Client: My target is the copper-sensing transcriptional repressor CsoR, from an unclassified Candidatus Bipolaricaulota: MNSSSSLRDDPKLKAQIVRQLRTAEGHLTGIRKMVEEEQYCVDILKQIAAVQGIISRAARILAHAHTLHCVRNAIQQGRGEAAIDELFEALKYLKHF

My starting design is a 63-residue minibinder: MSEEELRDAKRRARRRARAADRRLEALRALPPGQEAERERLIDEILANLDAMIDIIFDPGADQ

The predicted pose of the binder on its target:
């Protein structure tokens, strides 16, 4: 079964997700340096939480885009049950569900 | 977030998934030639899945 990709069909979405992930990469580099400099742990934890927020926002946008484009197509082709299961399993991996 | 809030969010997310599944069952049972109803059911399935996603990513946001 071939899955279509919302990233392939939406270059603006792809660019948005890449930008968000690049921002998270830069933030992580800064956090590592804060640890190496032995900065106050609460300040480091706040920065870690900020990165978690960036990644979570990217994942949420991607999940909505996947639902709109890939799950809709799968439902129309009679594969909706499998597509919904796949979405739920992916989200369960990301959260404590 | 409290353990109770997380358990409540899990129940709400599962309820949305089941609502989507029930509509998928209704879609499969729909007689041919009812395209408006078919599209309405598909839209409802996607809306329930979008709501499930929002609950999973922000369990306390329904306040």

Where does it sit?

Consultant: Its two helices lie against a mostly helical stretch of the target, from Ser56 to Phe97. The binder's second helix makes most of the contacts, meeting nonpolar target residues such as Ile75, Leu87 and Phe88, along with Arg60, His64 and Arg72. All structures and binding outcomes here are computed, not measured.

Client: What does K10L+D50S+D54S do?

Consultant: Predicted affinity falls. In the starting design, binder Lys10 rests against target Phe97, binder Asp50 and Asp54 hydrogen-bond to target His64, and Asp54 forms a salt bridge with target Arg60. The variant has no reliable placement. Serine cannot keep that salt bridge, which may matter, but the edits aren't separated.

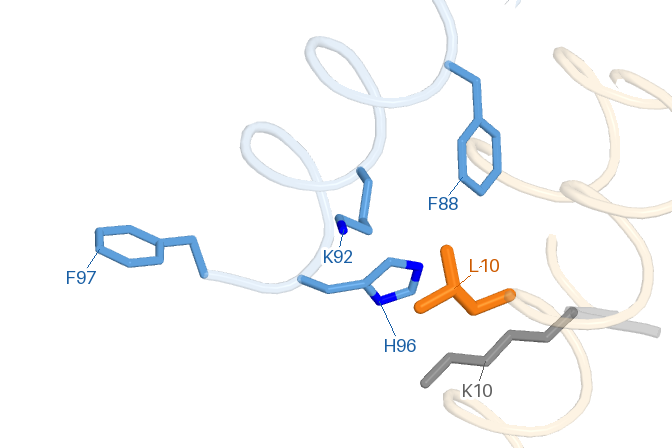
K10L is shown with the old side chain in gray, the new one in orange, and target Phe88, Lys92, His96 and Phe97 in blue. Each close-up shows one of several predicted models, with close polar atoms joined by dashes; the text follows the consensus of the predictions, so the two can differ.

Client: And E39R+I45T?

Consultant: That is a large predicted loss, with no trustworthy pose. Binder Glu39 pairs with target Arg72, and binder Ile45 touches target Ile75. The variant plausibly sets two positive charges together while making a nonpolar contact smaller and more polar.

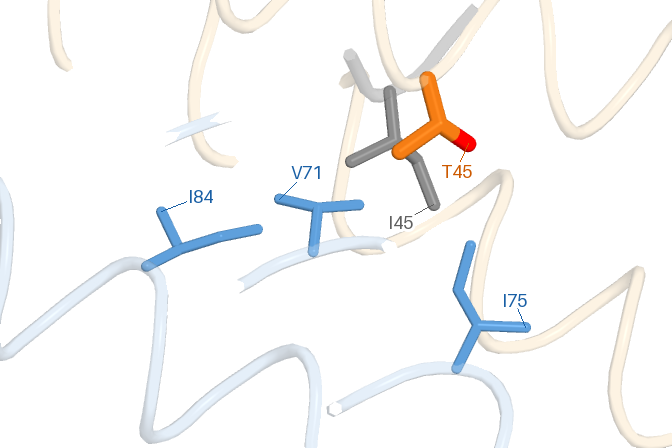
I45T is shown near target Val71, Ile75 and Ile84.

Client: What about D54E alone?

Consultant: The variant is less likely to bind, by the model, and its position is uncertain. Glutamate keeps the charge but is one carbon longer, so the links from binder Asp54 to target Arg60 and His64 seem to depend on reach as well as charge.

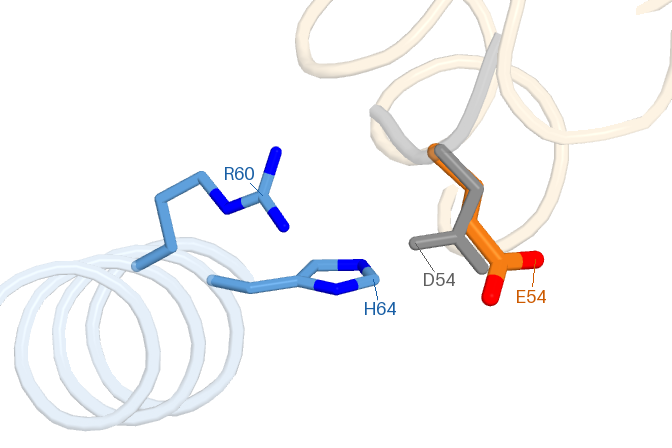
D54E appears beside target Arg60 and His64.

Client: How does L27R fare?

Consultant: Predicted binding is reduced. Leu27, on the binder's first helix, only grazes target Ile75, and there is no dependable pose for the arginine variant. So slight a contact doesn't explain the result.

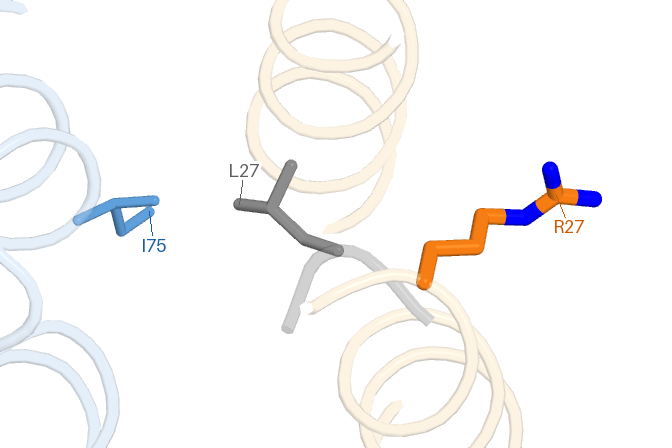
L27R is shown near target Ile75, with the variant laid onto the earlier design's pose.

Client: What happens with D21R+I56V?

Consultant: Predicted affinity rises, and this variant becomes the current lead. Binder Asp21 hardly reaches target Ile84, whereas Arg21 forms a salt bridge with target Asp85. Binder Val56 keeps the isoleucine's contacts with target Leu91, Lys95 and Phe97. Elsewhere, binder Leu24 picks up target Ile75, and binder Leu49 picks up target Leu87. The new charge pair is a reasonable explanation, though either edit could contribute.

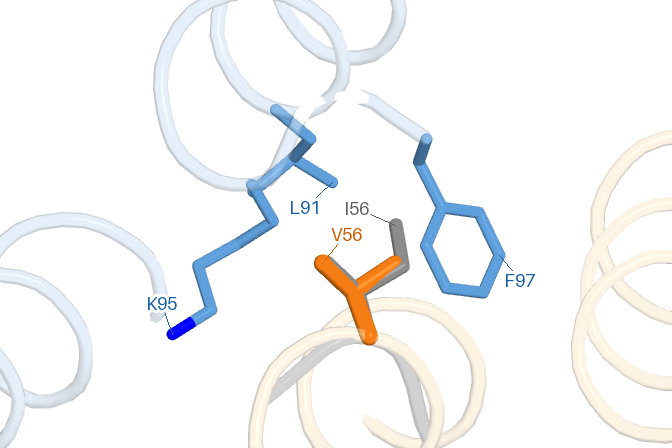
I56V is shown with target Leu91, Lys95 and Phe97.

Client: On that lead, what does L6V+I53L do?

Consultant: Predicted affinity falls sharply, and the model can't place the binder with confidence. In the lead, binder Leu6 touches target Phe97, and binder Ile53 sits against target Ala63 and His64. Both replacements are still nonpolar, so lost reach at position 6 or altered branching at 53 may be responsible.

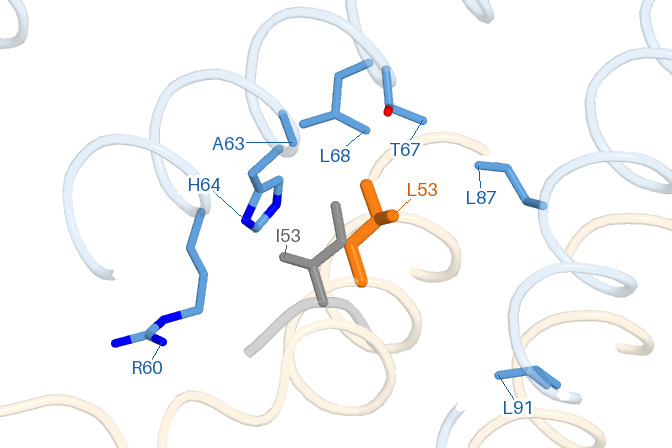
I53L is shown among target residues including Ala63, His64, Leu87 and Leu91.

Client: And L27I+E39I+D54V?

Consultant: This variant is far less likely to bind, by the model, and has no settled pose. Nonpolar side chains replace binder Glu39 and Asp54, the salt-bridge partners of target Arg72 and Arg60. Removing both pairs is probably costly, although the edit at binder Leu27 may add to it.

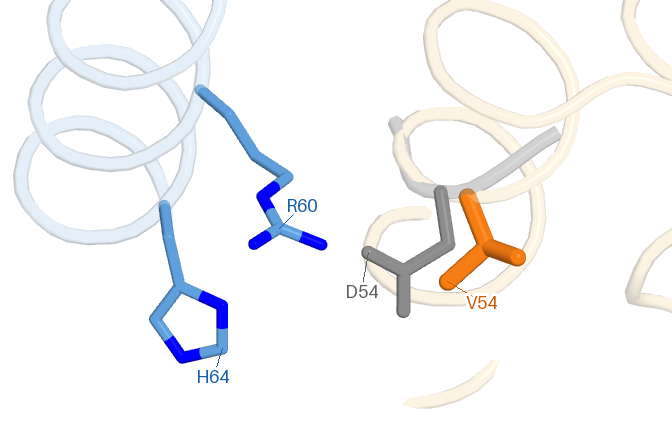
D54V appears next to target Arg60 and His64.

Client: What about L46H+D50L+M52F?

Consultant: Predicted binding is essentially unchanged, so the current lead stays. Binder His46 keeps the leucine's contact with target Arg72 but exchanges Thr67 for Val71. Binder Leu50 gives up the hydrogen bond to target His64 and lies against His64, Thr67 and Leu68. Binder Phe52 meets target Phe88 and Leu91, where methionine meets Leu87 and Phe88. Binder Ala17, Arg21 and Leu49 also reach target Phe88. Gains and costs may cancel here, and added contacts alone don't ensure a predicted gain.

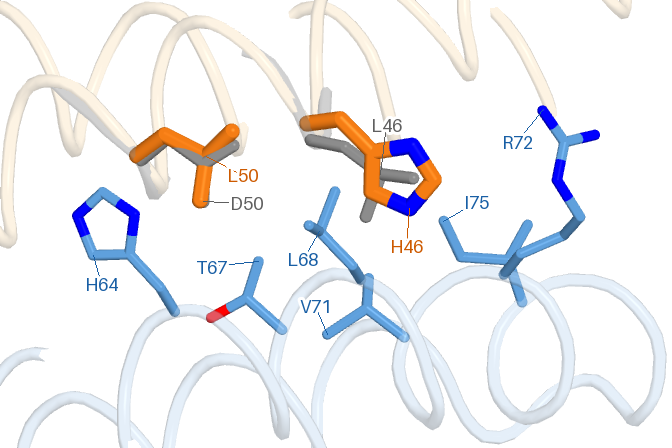
L46H+D50L is shown with target His64, Thr67, Leu68, Val71, Arg72 and Ile75.

Client: How does D50N+D58W come out?

Consultant: It gives a predicted loss. Binder Asn50 preserves the hydrogen bond to target His64. In the binder's loop, Asp58 brushes target Arg60, while Trp58 finds no lasting partner. Binder Asp54, though unedited, loses its contact and salt bridge with Arg60, and that indirect change may be the cost.

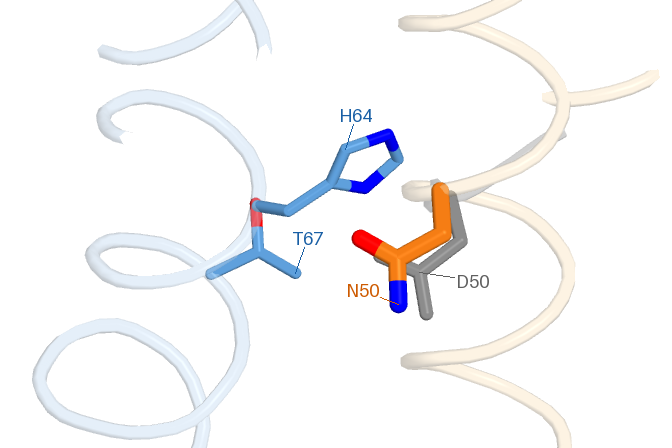
D50N is shown beside target His64 and Thr67.

Client: What does M52V do?

Consultant: Predicted binding is greatly improved, and the current lead now carries D21R+M52V+I56V. Binder Met52 touches target Leu87 and Phe88. Val52 keeps only Phe88, but binder Ala17 and Leu49 now meet that ring too. This single edit earns the credit, and my inference is that compact valine lets both binder helices settle around Phe88.

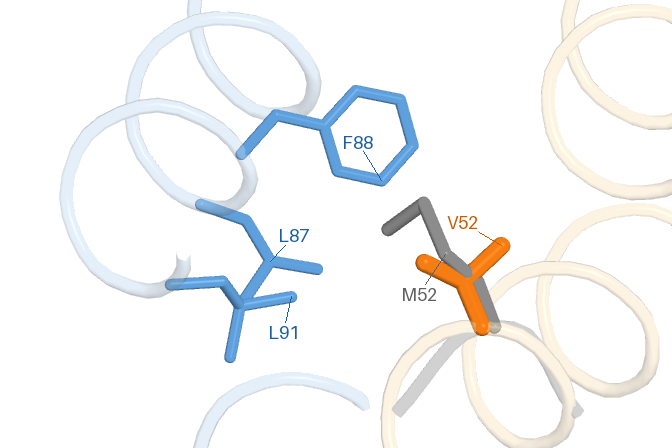
M52V is shown with target Leu87, Phe88 and Leu91.

Client: And K10F+L49I+I53S?

Consultant: Predicted affinity drops steeply, leaving no reliable pose. In the lead, binder Leu49 contacts target Thr67, Ile84, Leu87 and Phe88, while binder Ile53 contacts target Ala63, His64, Leu87 and Leu91. Reshaping one and making the other small and polar probably disrupts this central patch. The effect of replacing binder Lys10, beside target Phe97, can't be separated out.

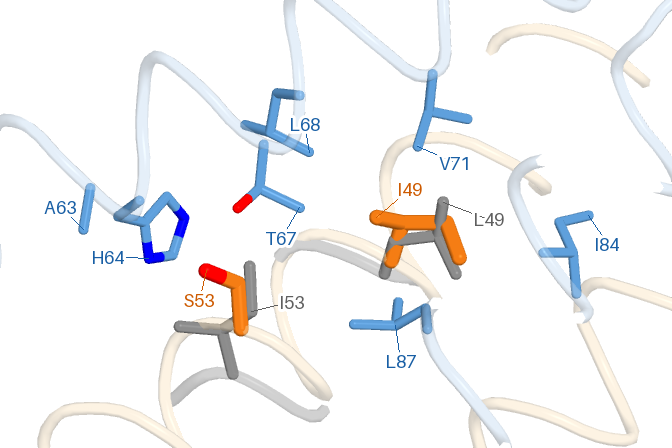
L49I+I53S is shown among target residues including Ala63, His64, Thr67, Ile84 and Leu87.

Client: What about K10E+V52T?

Consultant: By the model, it is less likely to bind. Binder position 10 trades its contact with target Phe97 for a salt bridge with target Lys95, and binder Leu6 and Val56 lose Phe97 as well. Binder Thr52 still touches target Phe88, but has a hydroxyl where valine has a methyl. The lost packing, the added polarity or both may outweigh the new charge pair.

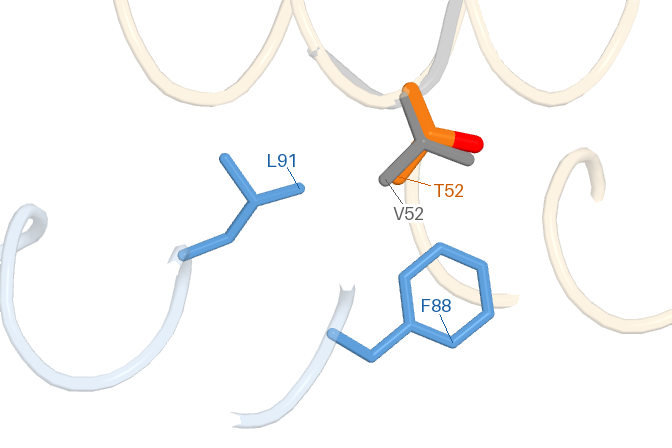
V52T appears beside target Phe88 and Leu91.

Client: How does I45T+L49Q+D58Y fare?

Consultant: The predicted loss is large, and the binder's placement is unresolved. Binder Ile45, against target Ile75, and binder Leu49, in the central patch, both turn polar, which probably suits those largely nonpolar surfaces poorly. Binder Asp58 has only a glancing contact with target Arg60 to lose, though tyrosine could bring its own cost.

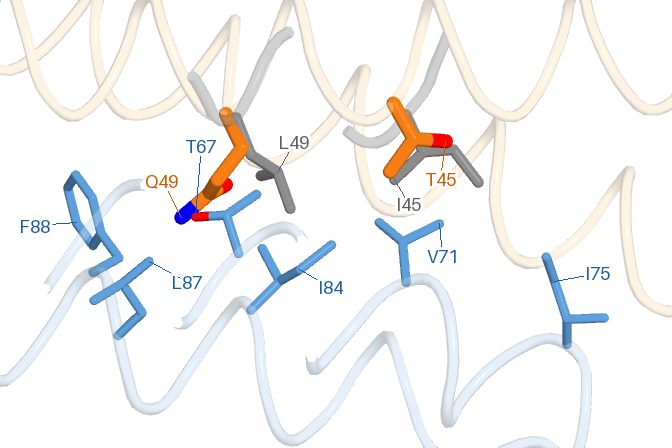
I45T+L49Q is shown with target Thr67, Val71, Ile75, Ile84, Leu87 and Phe88.

Client: What happens with I42Q+I53M?

Consultant: Predicted binding is much reduced, with no pose firm enough to read. Binder Ile42 lies along target Arg72, and glutamine offers less nonpolar surface there. Methionine, like leucine and serine earlier, may not reproduce the fit of binder Ile53, although each of those edits comes with others.

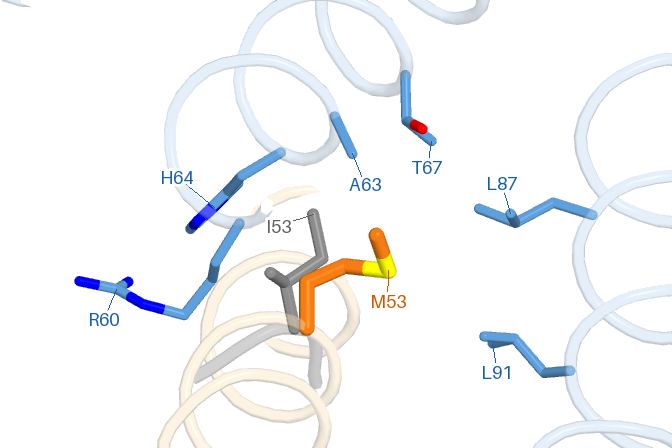
I53M is shown among target Arg60, Ala63, His64, Thr67, Leu87 and Leu91.

Client: And R28E+D50L+G60S?

Consultant: That brings a predicted gain, and all three edits join the current lead. Binder Leu50 again exchanges the hydrogen bond to target His64 for packing against His64, Thr67 and Leu68. Binder Arg28 by now only skims target Glu81, and Glu28 has no stable contact. Neither does binder position 60, as glycine or serine. Leucine's broader packing is the visible candidate, but it isn't isolated, and the earlier variant containing it shows no predicted gain.

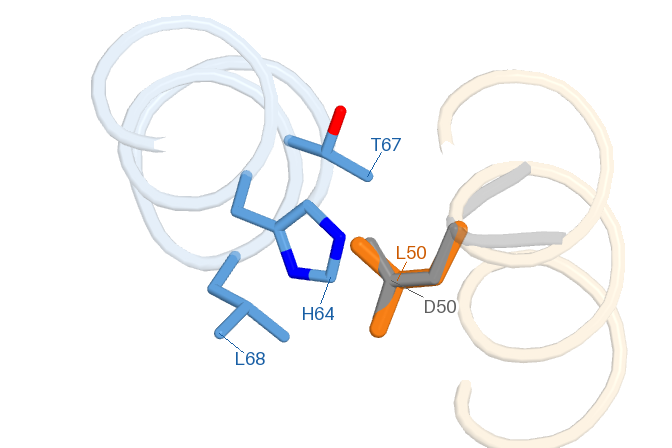
D50L is shown with target His64, Thr67 and Leu68.

Client: What does L46F+L49Q do?

Consultant: Predicted affinity falls a long way, and the model finds no convincing placement. Binder Leu46 fits against target Thr67 and Arg72, where phenylalanine may be too bulky. Glutamine at binder position 49 again puts a polar amide where leucine meets target Ile84, Leu87 and Phe88. Either could be responsible.

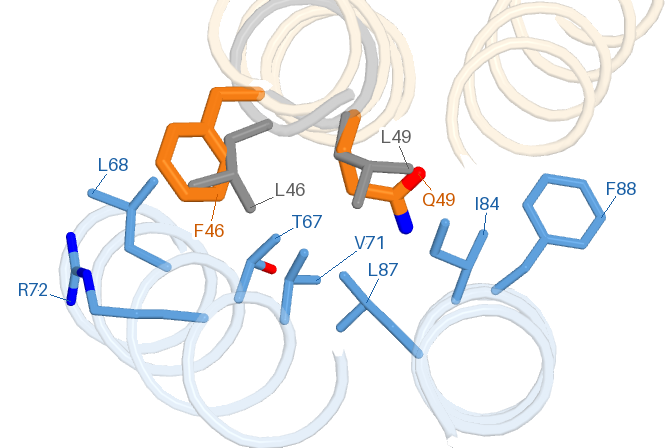
L46F+L49Q is shown among target residues including Thr67, Arg72, Ile84, Leu87 and Phe88.

Client: Which design is best overall?

Consultant: The one carrying D21R+R28E+D50L+M52V+I56V+G60S. By the model, it is far more likely to bind than the starting design, and its interface is predicted with confidence.

Its sequence is: MSEEELRDAKRRARRRARAARRRLEALEALPPGQEAERERLIDEILANLLAVIDIVFDPSADQ

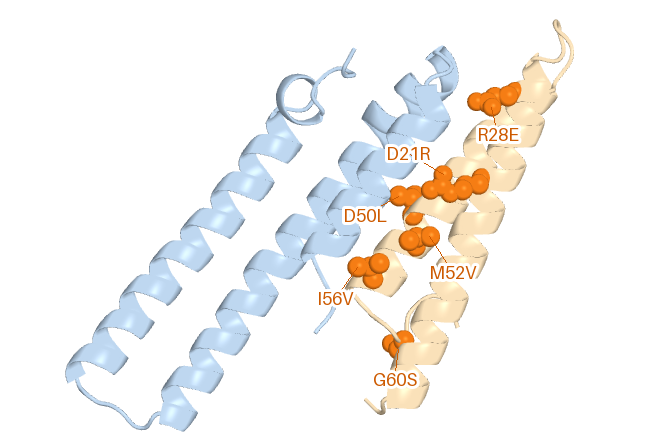
The whole final complex is shown with the target in pale blue, the binder in pale orange, and side chains that differ from the start as orange spheres.

Client: So what does this target want from a binder?

Consultant: The predictions favor a closely fitted nonpolar face on the binder's second helix. Leu49 and Ile53 form its center, around target Leu87, and compact Val52 meets target Phe88, which is the best-isolated predicted gain. Binder Ile42, Ile45, Leu46 and Phe57 extend that face, and leucine suits position 50, beside target His64, Thr67 and Leu68.

Around it, they favor matched charges: binder Asp54 for target Arg60 and His64, binder Glu39 and Asp43 for target Arg72, and binder Arg21 for target Asp85.

Single edits argue against lengthening binder Asp54 or putting arginine at position 27. Combined edits argue, less directly, against polar side chains at binder positions 42, 45, 49 and 52, reshaping Leu49 or Ile53, removing the acid at 39, and giving up contact with target Phe97.